Recognition of nucleoside 2-deoxyribosyltransferase by a minibinder

A surface that mixes charged side chains, hydrocarbon and exposed backbone poses an awkward chemical problem: a partner must cover the nonpolar parts while compensating the polar groups for the water they lose. The site studied here, on a bacterial nucleoside 2-deoxyribosyltransferase, was such a surface, formed from helices and the loops beside them.

The target sequence was: MQKIYLAGPDVFEPDAIRVGEKLKQLVAEYGFCGLFPLDNVISTQGSPQAIARAIRAANINLIQSADIVMANLNPFRGIEPDSGTVFEVGFATALGKEVYCYAADCREMITRIREKQRLDATATRCQDGKIIEDFKLSHNLMMIDQVVAVDAASCLAYIKKQHQTD

The starting binder, 87 residues long, was: VPDYFIIRNIAMLVDDFAFKRRERRRRGLGGDEAEEALRREHVEYIKELARKGKLSGKTVLEELKKIFEDQPELLKYAREFAKAIDQ

Here is the predicted structure of the unmutated complex.
Amino acid sequence: MQKIYLAGPDVFEPDAIRVGEKLKQLVAEYGFCGLFPLDNVISTQGSPQAIARAIRAANINLIQSADIVMANLNPFRGIEPDSGTVFEVGFATALGKEVYCYAADCREMITRIREKQRLDATATRCQDGKIIEDFKLSHNLMMIDQVVAVDAASCLAYIKKQHQTD
Amino acid sequence: VPDYFIIRNIAMLVDDFAFKRRERRRRGLGGDEAEEALRREHVEYIKELARKGKLSGKTVLEELKKIFEDQPELLKYAREFAKAIDQ
């Protein structure tokens, strides 16, 4: 049974453990085994930094044991995806894992930025004056071809279809 | 020693209760029945998490006091929810 590491800002929901259980259940319905970061048991002892190091190590171990990474790239604390999730996508890519991402709003990045920052429809710069890249991609070019669906269920359906033809 | 993720999720639910209560009152949607329904929902989930982690209300409160050290409103709710765990 193929293992899927479930990356995303889902871990920051007030009900994150329940969110993770539901997500793993959905993953199981598609015939995969979900690995969710909150499944790890991490001691409350130690400094905040020691706890963070233990969590990071546990997440790295889960990714290394996984066959697939499925990543939630919905905006977190702004326009961009969660930086921890993007790190995990890049790490998994470097390890040669299959990586599949989803985001509810897959319109071109410049469209999403213009809307979020309430910019003119012809704007080529963010509010801070920095240039907006326009590669006709939904997300940063480092994740090109990895964003394949609008939600987890659609992403799992895509993954299952890819595995049926292999 | 308690599981960090369980304690963190309980703490976030206490904070979420406080946030939603303030937001509903600000919008004029507060009321005894509505606030009791909100409280009951959060209590039930916090009790579920405590059972999953095999945690007593005392242990949960000890951990929440560390997290909410400088936040008296959250400590008030933490005491209420921790008491409910043992009931």

At the outset, the binder's N-terminus and first helix lay along target residues 38 to 45 and 11 to 17, while its second helix met the target's Asp15, Ile17, Arg18 and Glu21. All structures and effects on binding described here were computed by prediction, not measured in a laboratory. Each round made substitutions in the best binder so far, called the working design.

Round 1 made the substitution Phe5→Asn in the first helix, where the phenyl ring had rested against the target's Leu38, Asn40, Ile42 and Ile55. Predicted binding was improved, and Asn5 entered the working design. It still touched target Leu38 and formed a hydrogen bond to the backbone of Asn40. Satisfying that backbone group apparently outweighed the lost nonpolar contact.

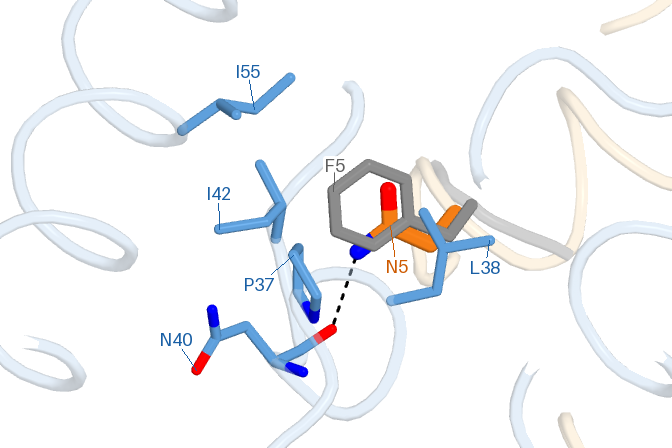
Phe5→Asn, with the old side chain gray, the new one orange and target residues, including Leu38, Asn40 and Ile42, blue. Each close-up shows one of several predicted models, with close polar atoms joined by dashes; a bond that most other predictions lack is treated as absent in the text.

Round 2 combined Asn5→Leu, Met12→Trp and Tyr45→Gln. Asn5 had bonded to target Asn40, Met12 had covered target residues Phe12 to Pro14, and Tyr45, in the second helix, had met target Asp15 and Arg18. Predicted binding was greatly reduced, and the set was discarded. No reliable placement of the binder emerged, so the lost hydrogen bond and the bulky indole were only possible causes.

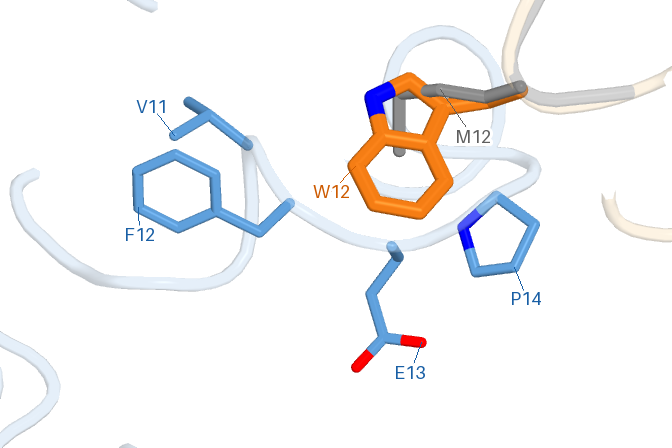
Met12→Trp laid onto the earlier pose, beside target Phe12, Glu13 and Pro14.

In round 3, Asn9→Phe replaced a first-helix amide that touched target Ile17 and hydrogen-bonded to the backbone of Pro14 and Ile17. This alone sharply reduced predicted binding, and Asn9 stayed. The new arrangement was uncertain, but a phenyl ring cannot make those bonds and was probably too large for the space.

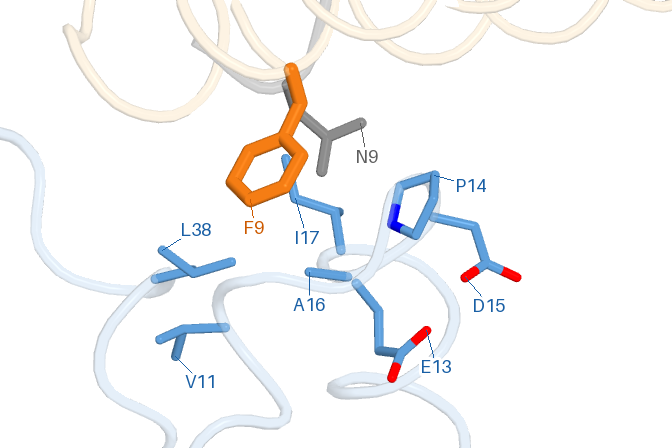
Asn9→Phe near target Pro14, Asp15, Ala16 and Ile17.

Val1→Glu, Tyr4→Glu and Asn9→Ser came together in round 4. Val1 had touched target Ser43 and Gln45, Tyr4 had nestled among target Ile42, Thr44, Ile51 and Ile55, and Asn9 had held the target backbone. Predicted binding was greatly reduced, and none was retained. The complex could not be modelled with confidence. Plausibly a carboxylate was costly among the isoleucines, or serine was too short to replace the amide.

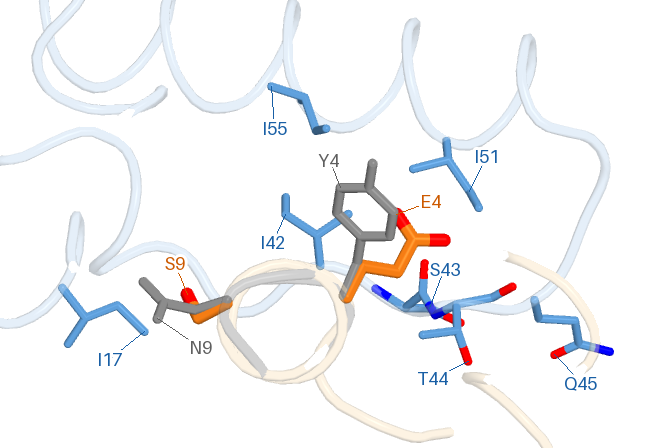
Tyr4→Glu and Asn9→Ser laid onto the earlier pose, with target Ile17, Ile42, Ile51 and Ile55.

Round 5 tried Lys52→Arg in the second helix, where lysine formed a salt bridge with target Glu21. Predicted binding was essentially unchanged, and the working design kept lysine. Arginine made the same bridge but also approached the target's positive Lys24, which may have offset any gain.

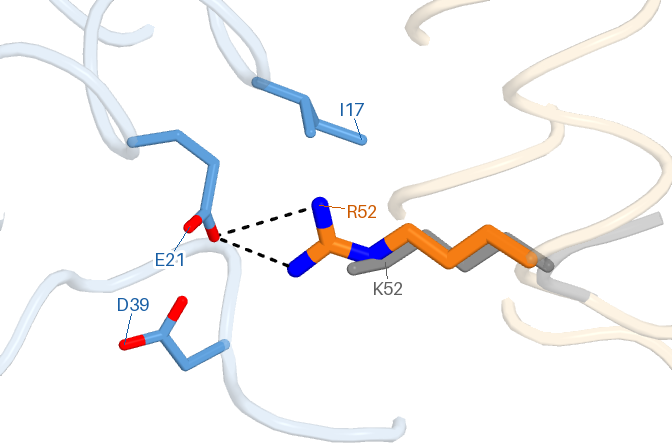
Lys52→Arg with target Ile17, Glu21 and Asp39.

Round 6 paired Val1→Met, beside target Ser43 and Gln45, with Asn9→His, at the amide bonded to the target backbone. With predicted binding reduced, both were dropped. Met1 touched only target Gln45, and His9 lay against target Ala16, Ile17 and Leu38 without the former hydrogen bonds. The binder's Met12 and Asp16 also lost contacts, suggesting that the larger ring had displaced the helix.

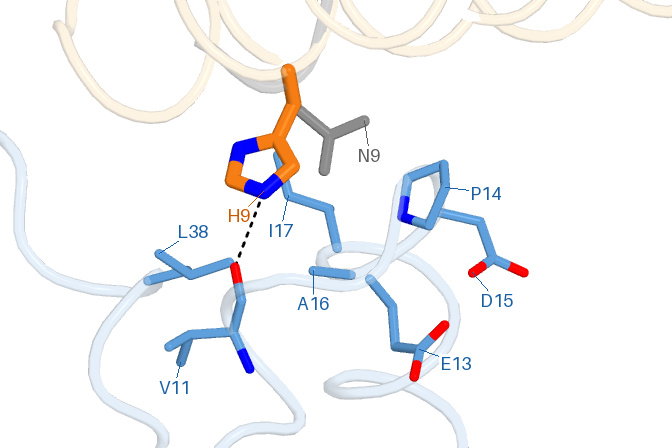
Asn9→His with target Ala16, Ile17 and Leu38.

The substitutions in round 7 were Arg8→Met and Tyr45→Leu, whose original residues hydrogen-bonded to the target backbone at Val11 and Arg18, respectively. They left predicted binding about unchanged and were not adopted. Met8 found no lasting partner, Leu45 touched target Arg18, and the binder's Leu13 gained contact with target Asp15. The lost bonds thus seemed either modest in value or readily compensated.

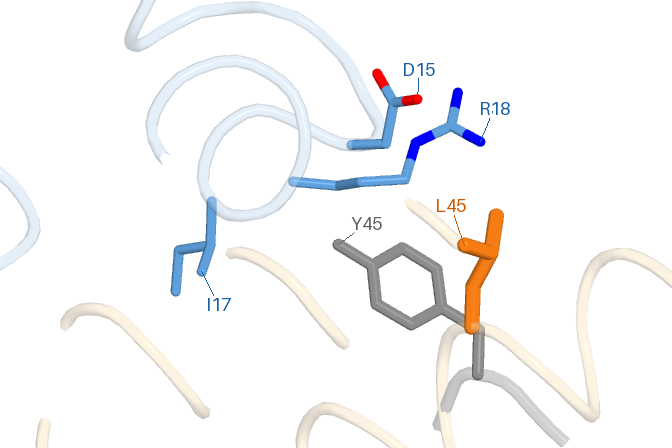
Tyr45→Leu beside target Asp15, Ile17 and Arg18.

Round 8 introduced Tyr4→Phe, Asn9→Leu and Glu48→Asp, altering the ring among the target isoleucines, the backbone-binding amide and a salt bridge to target Arg18. A large reduction in predicted binding ruled the set out. No dependable structure resulted. Loss of the amide would fit round 3, although the other substitutions could have contributed.

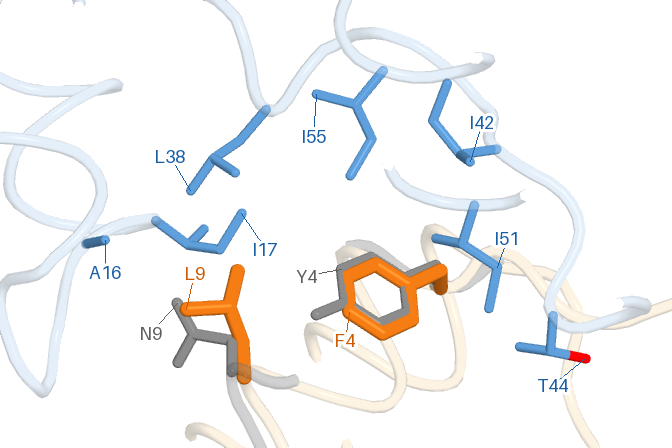
Tyr4→Phe and Asn9→Leu with target Ile17, Leu38, Ile42 and Ile55.

Round 9 brought Val1→Pro, Arg24→Leu and Tyr45→Arg. Val1 had lain against target Ser43 and Gln45, Arg24 in the first helix had made no persistent target contact, and Tyr45 had met target Asp15 and Arg18. Predicted binding was improved, and all three were carried forward. Pro1 touched target Gln45, and Leu24 stayed out of the interface. Arg45 formed a salt bridge with target Asp15 despite the nearby positive Arg18, while the binder's Asn9 exchanged its bond to target Pro14 for one to Asp15, which binder Leu13 now touched too. Fuller engagement of this carboxylate was a likely explanation, though the round isolated no single substitution.

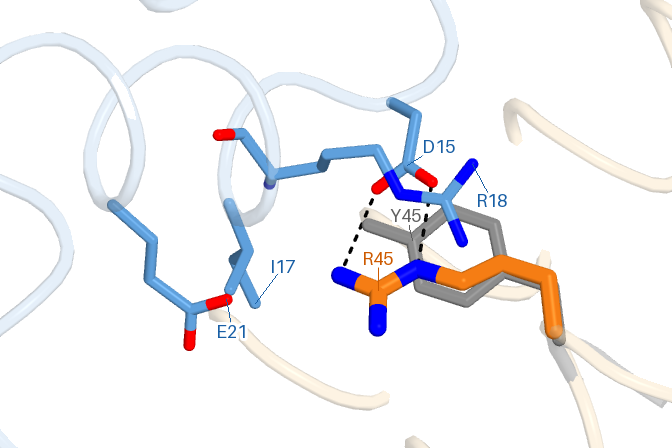
Tyr45→Arg with target Asp15, Ile17, Arg18 and Glu21.

In round 10, Asn9→His, Lys52→Leu and Glu63→Leu changed the amide bonded to target residues 15 to 17, the partner of target Glu21, and a third-helix residue touching target Thr44. Predicted binding was strongly reduced, and the working design stood. The binder's position was unresolved, but giving up the amide and a salt bridge together could account for the loss.

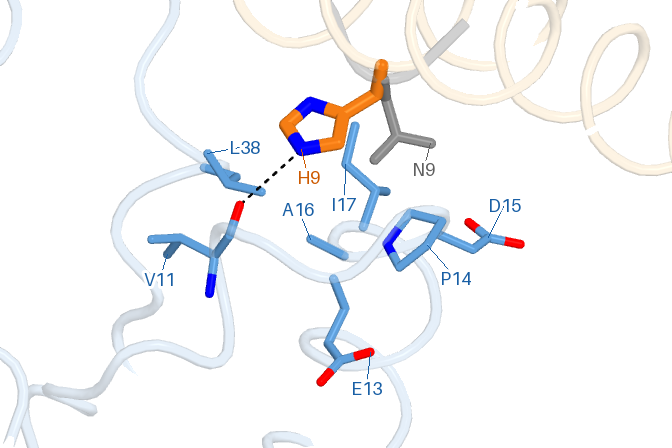
Asn9→His near target Pro14, Asp15, Ala16 and Ile17.

Round 11 tested Asp3→Ile in the N-terminal loop, where aspartate touched target Val41 and hydrogen-bonded to the backbone of Ile42. The result was greatly reduced predicted binding, so Asp3 remained. No trustworthy contacts could be read. An isoleucine side chain cannot accept a hydrogen bond, and its introduction may have unfastened the loop.

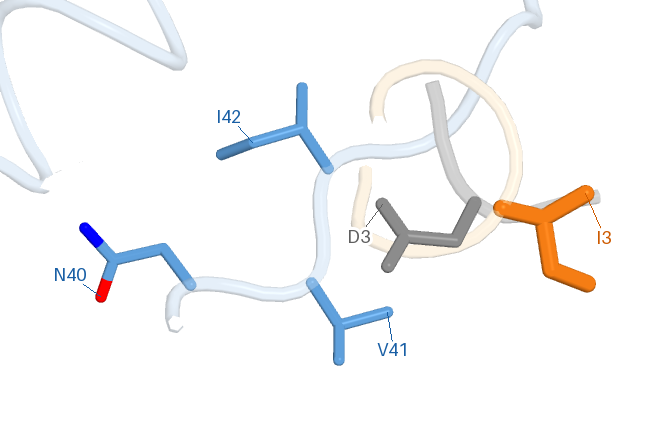
Asp3→Ile laid onto the earlier pose, with target Asn40, Val41 and Ile42.

Leu13→Glu, in round 12, altered a first-helix residue lying against target Asp15. Predicted binding was reduced by a wide margin, and leucine was kept. Although the model settled on no clear arrangement, repulsion between neighboring carboxylates was a reasonable inference.

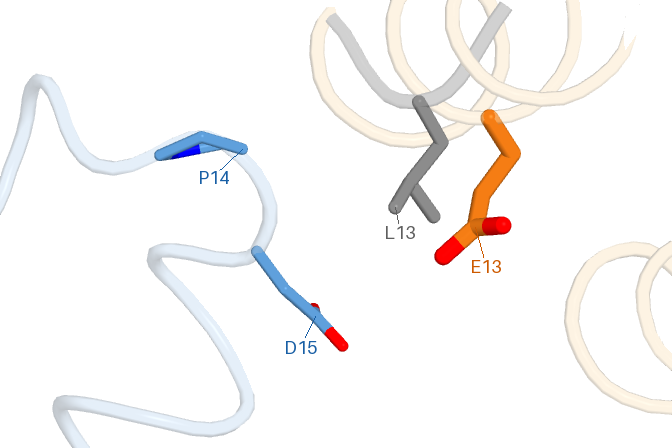
Leu13→Glu beside target Pro14 and Asp15.

Round 13 joined Tyr4→Met, at the target's isoleucine cluster, to Asn9→Leu, at the amide bonded to target Asp15, Ala16 and Ile17. The pair greatly reduced predicted binding and was set aside. The binding geometry was left in doubt. Because removing the amide might have sufficed, little could be learned about methionine at position 4.

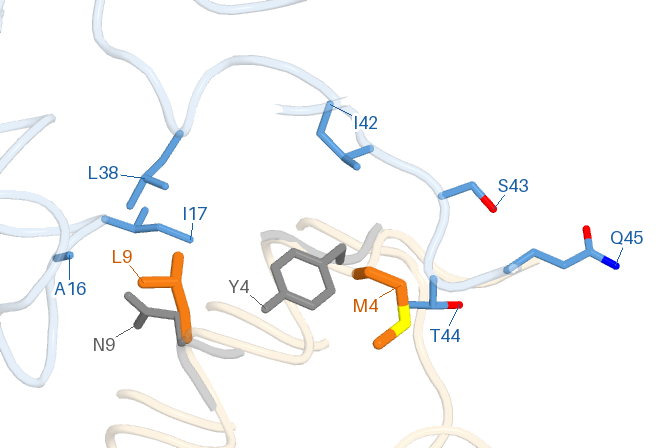
Tyr4→Met and Asn9→Leu laid onto the earlier pose, with target Ile17, Leu38, Ile42 and Thr44.

Round 14 made Pro1→Leu, Arg45→Lys and Leu49→Glu, at residues that contacted target Gln45, Asp15 and Ile17, respectively. Predicted binding was severely reduced, and nothing was carried forward. Leu1 still reached target Gln45, but Lys45 only grazed target Asp15. Glu49, while still against target Ile17, brought its negative charge near that same aspartate. An attraction had probably been traded for a repulsion.

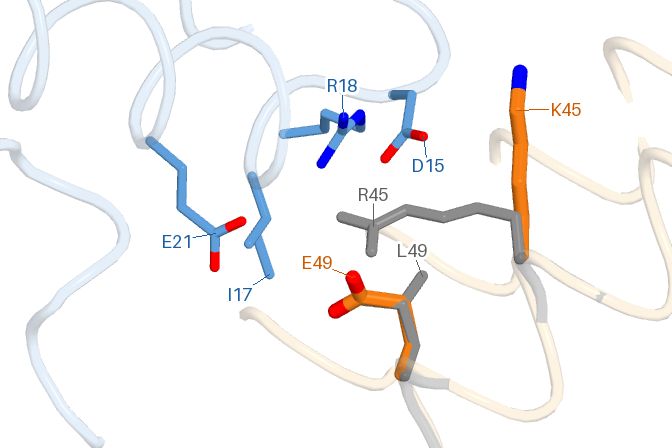
Arg45→Lys and Leu49→Glu with target Asp15, Ile17 and Arg18.

Round 15 combined Gly31→Asp, at a loop position with no stable target contact, and Lys52→Arg, at the bridge to target Glu21. Predicted binding was improved, and both joined the working design. Asp31 remained unengaged and Arg52 preserved the bridge, so the contacts did not explain the gain. Since arginine alone had made no clear difference in round 5, the loop substitution or the altered background may have mattered.

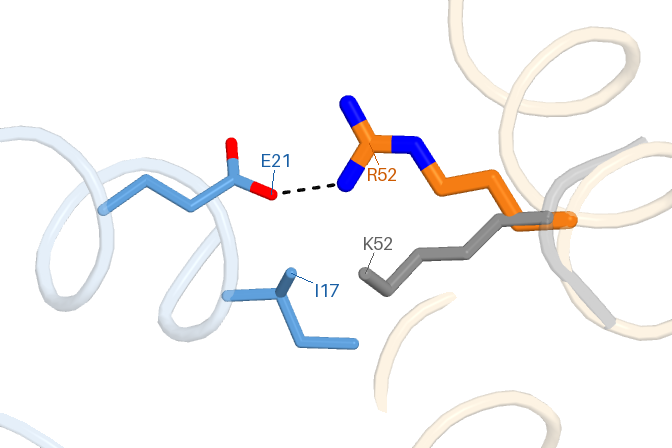
Lys52→Arg beside target Ile17 and Glu21.

In round 16, Asp3→Val replaced the residue that met target Val41 and the backbone of Ile42. Predicted binding was greatly reduced, and aspartate was retained. Val3 made no sustained contact. The binder's Asn5 gained a bond to the backbone of target Leu38, but its Met12 and Glu63 lost contacts. As with isoleucine, a hydrocarbon side chain seemed unable to anchor the loop.

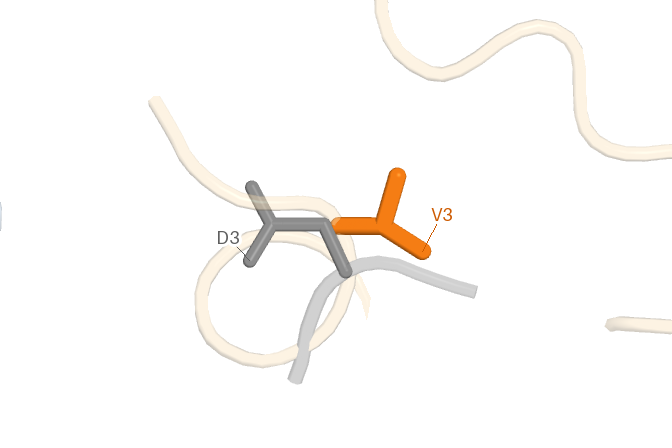
Asp3→Val, with the old binder laid onto the new pose.

Round 17 examined Leu29→Glu, at a loop residue without a regular partner on the target. Predicted binding was practically unchanged, and Leu29 stayed. Glutamate likewise remained outside the interface, which probably explained why its charge was tolerated.

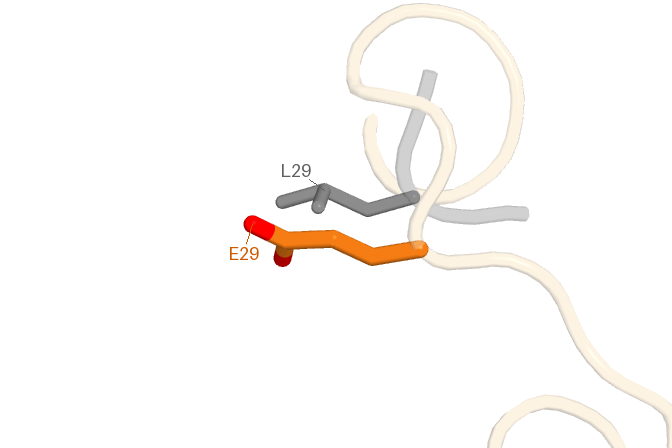
Leu29→Glu, with no target residue near enough to be drawn.

Round 18 made Arg45→Tyr, restoring the original residue where arginine bridged to target Asp15. This greatly reduced predicted binding, and Arg45 was kept. Tyrosine recovered its bond to the backbone of target Arg18, but the salt bridge vanished, and the binder's Asn9 shifted from target Asp15 back to Pro14. The isolated reversal supported the view that Arg45 contributed both by pairing with the aspartate and by favoring the neighboring hydrogen bond.

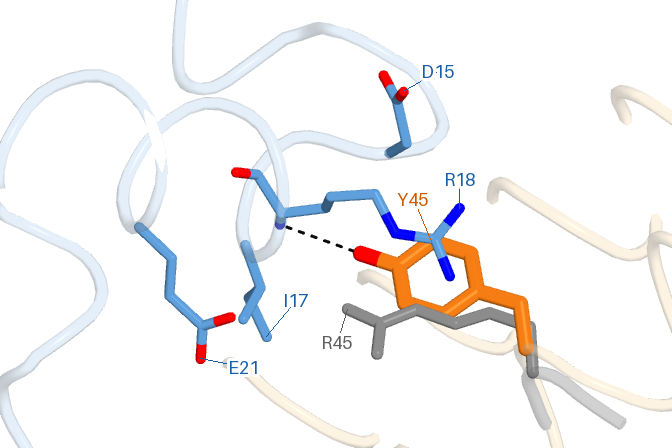
Arg45→Tyr with target Asp15, Ile17, Arg18 and Glu21.

The best design overall was the one formed in round 15, carrying Val1→Pro, Phe5→Asn, Arg24→Leu, Gly31→Asp, Tyr45→Arg and Lys52→Arg. Its interface was modelled with confidence, and its predicted binding was greatly improved over the start.

Its sequence was: PPDYNIIRNIAMLVDDFAFKRRELRRRGLGDDEAEEALRREHVERIKELARRGKLSGKTVLEELKKIFEDQPELLKYAREFAKAIDQ

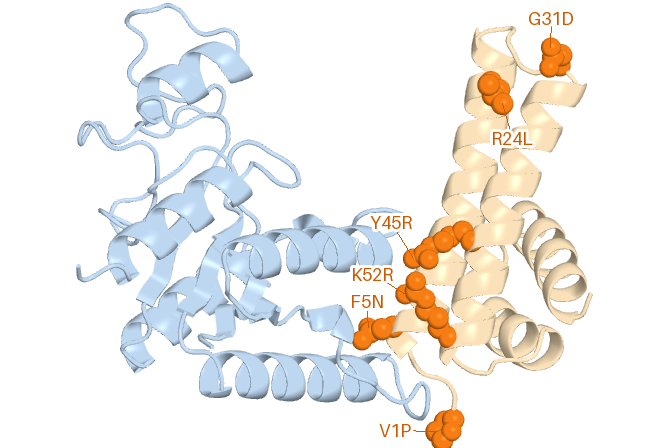
The whole final complex, with the target pale blue, the binder pale orange and side chains that differ from the start as orange spheres.

The predictions favored a binder that met the target's exposed backbone with small polar side chains: Asp3 for target Ile42, Asn5 for target Asn40, and Asn9 for target Ala16 and Ile17. They also favored surrounding target Asp15 with the binder's Arg45, Asn9 and Leu13. Every working design offered target Glu21 a positive residue at position 52 and covered nonpolar surface with Tyr4, Met12 and Leu49, although those three were never varied alone. The choices to avoid, by these predictions, were hydrocarbon side chains at binder position 3, any of the tested replacements for Asn9, a return to tyrosine at position 45, and negative charge near target Asp15, at position 13 and probably at 49.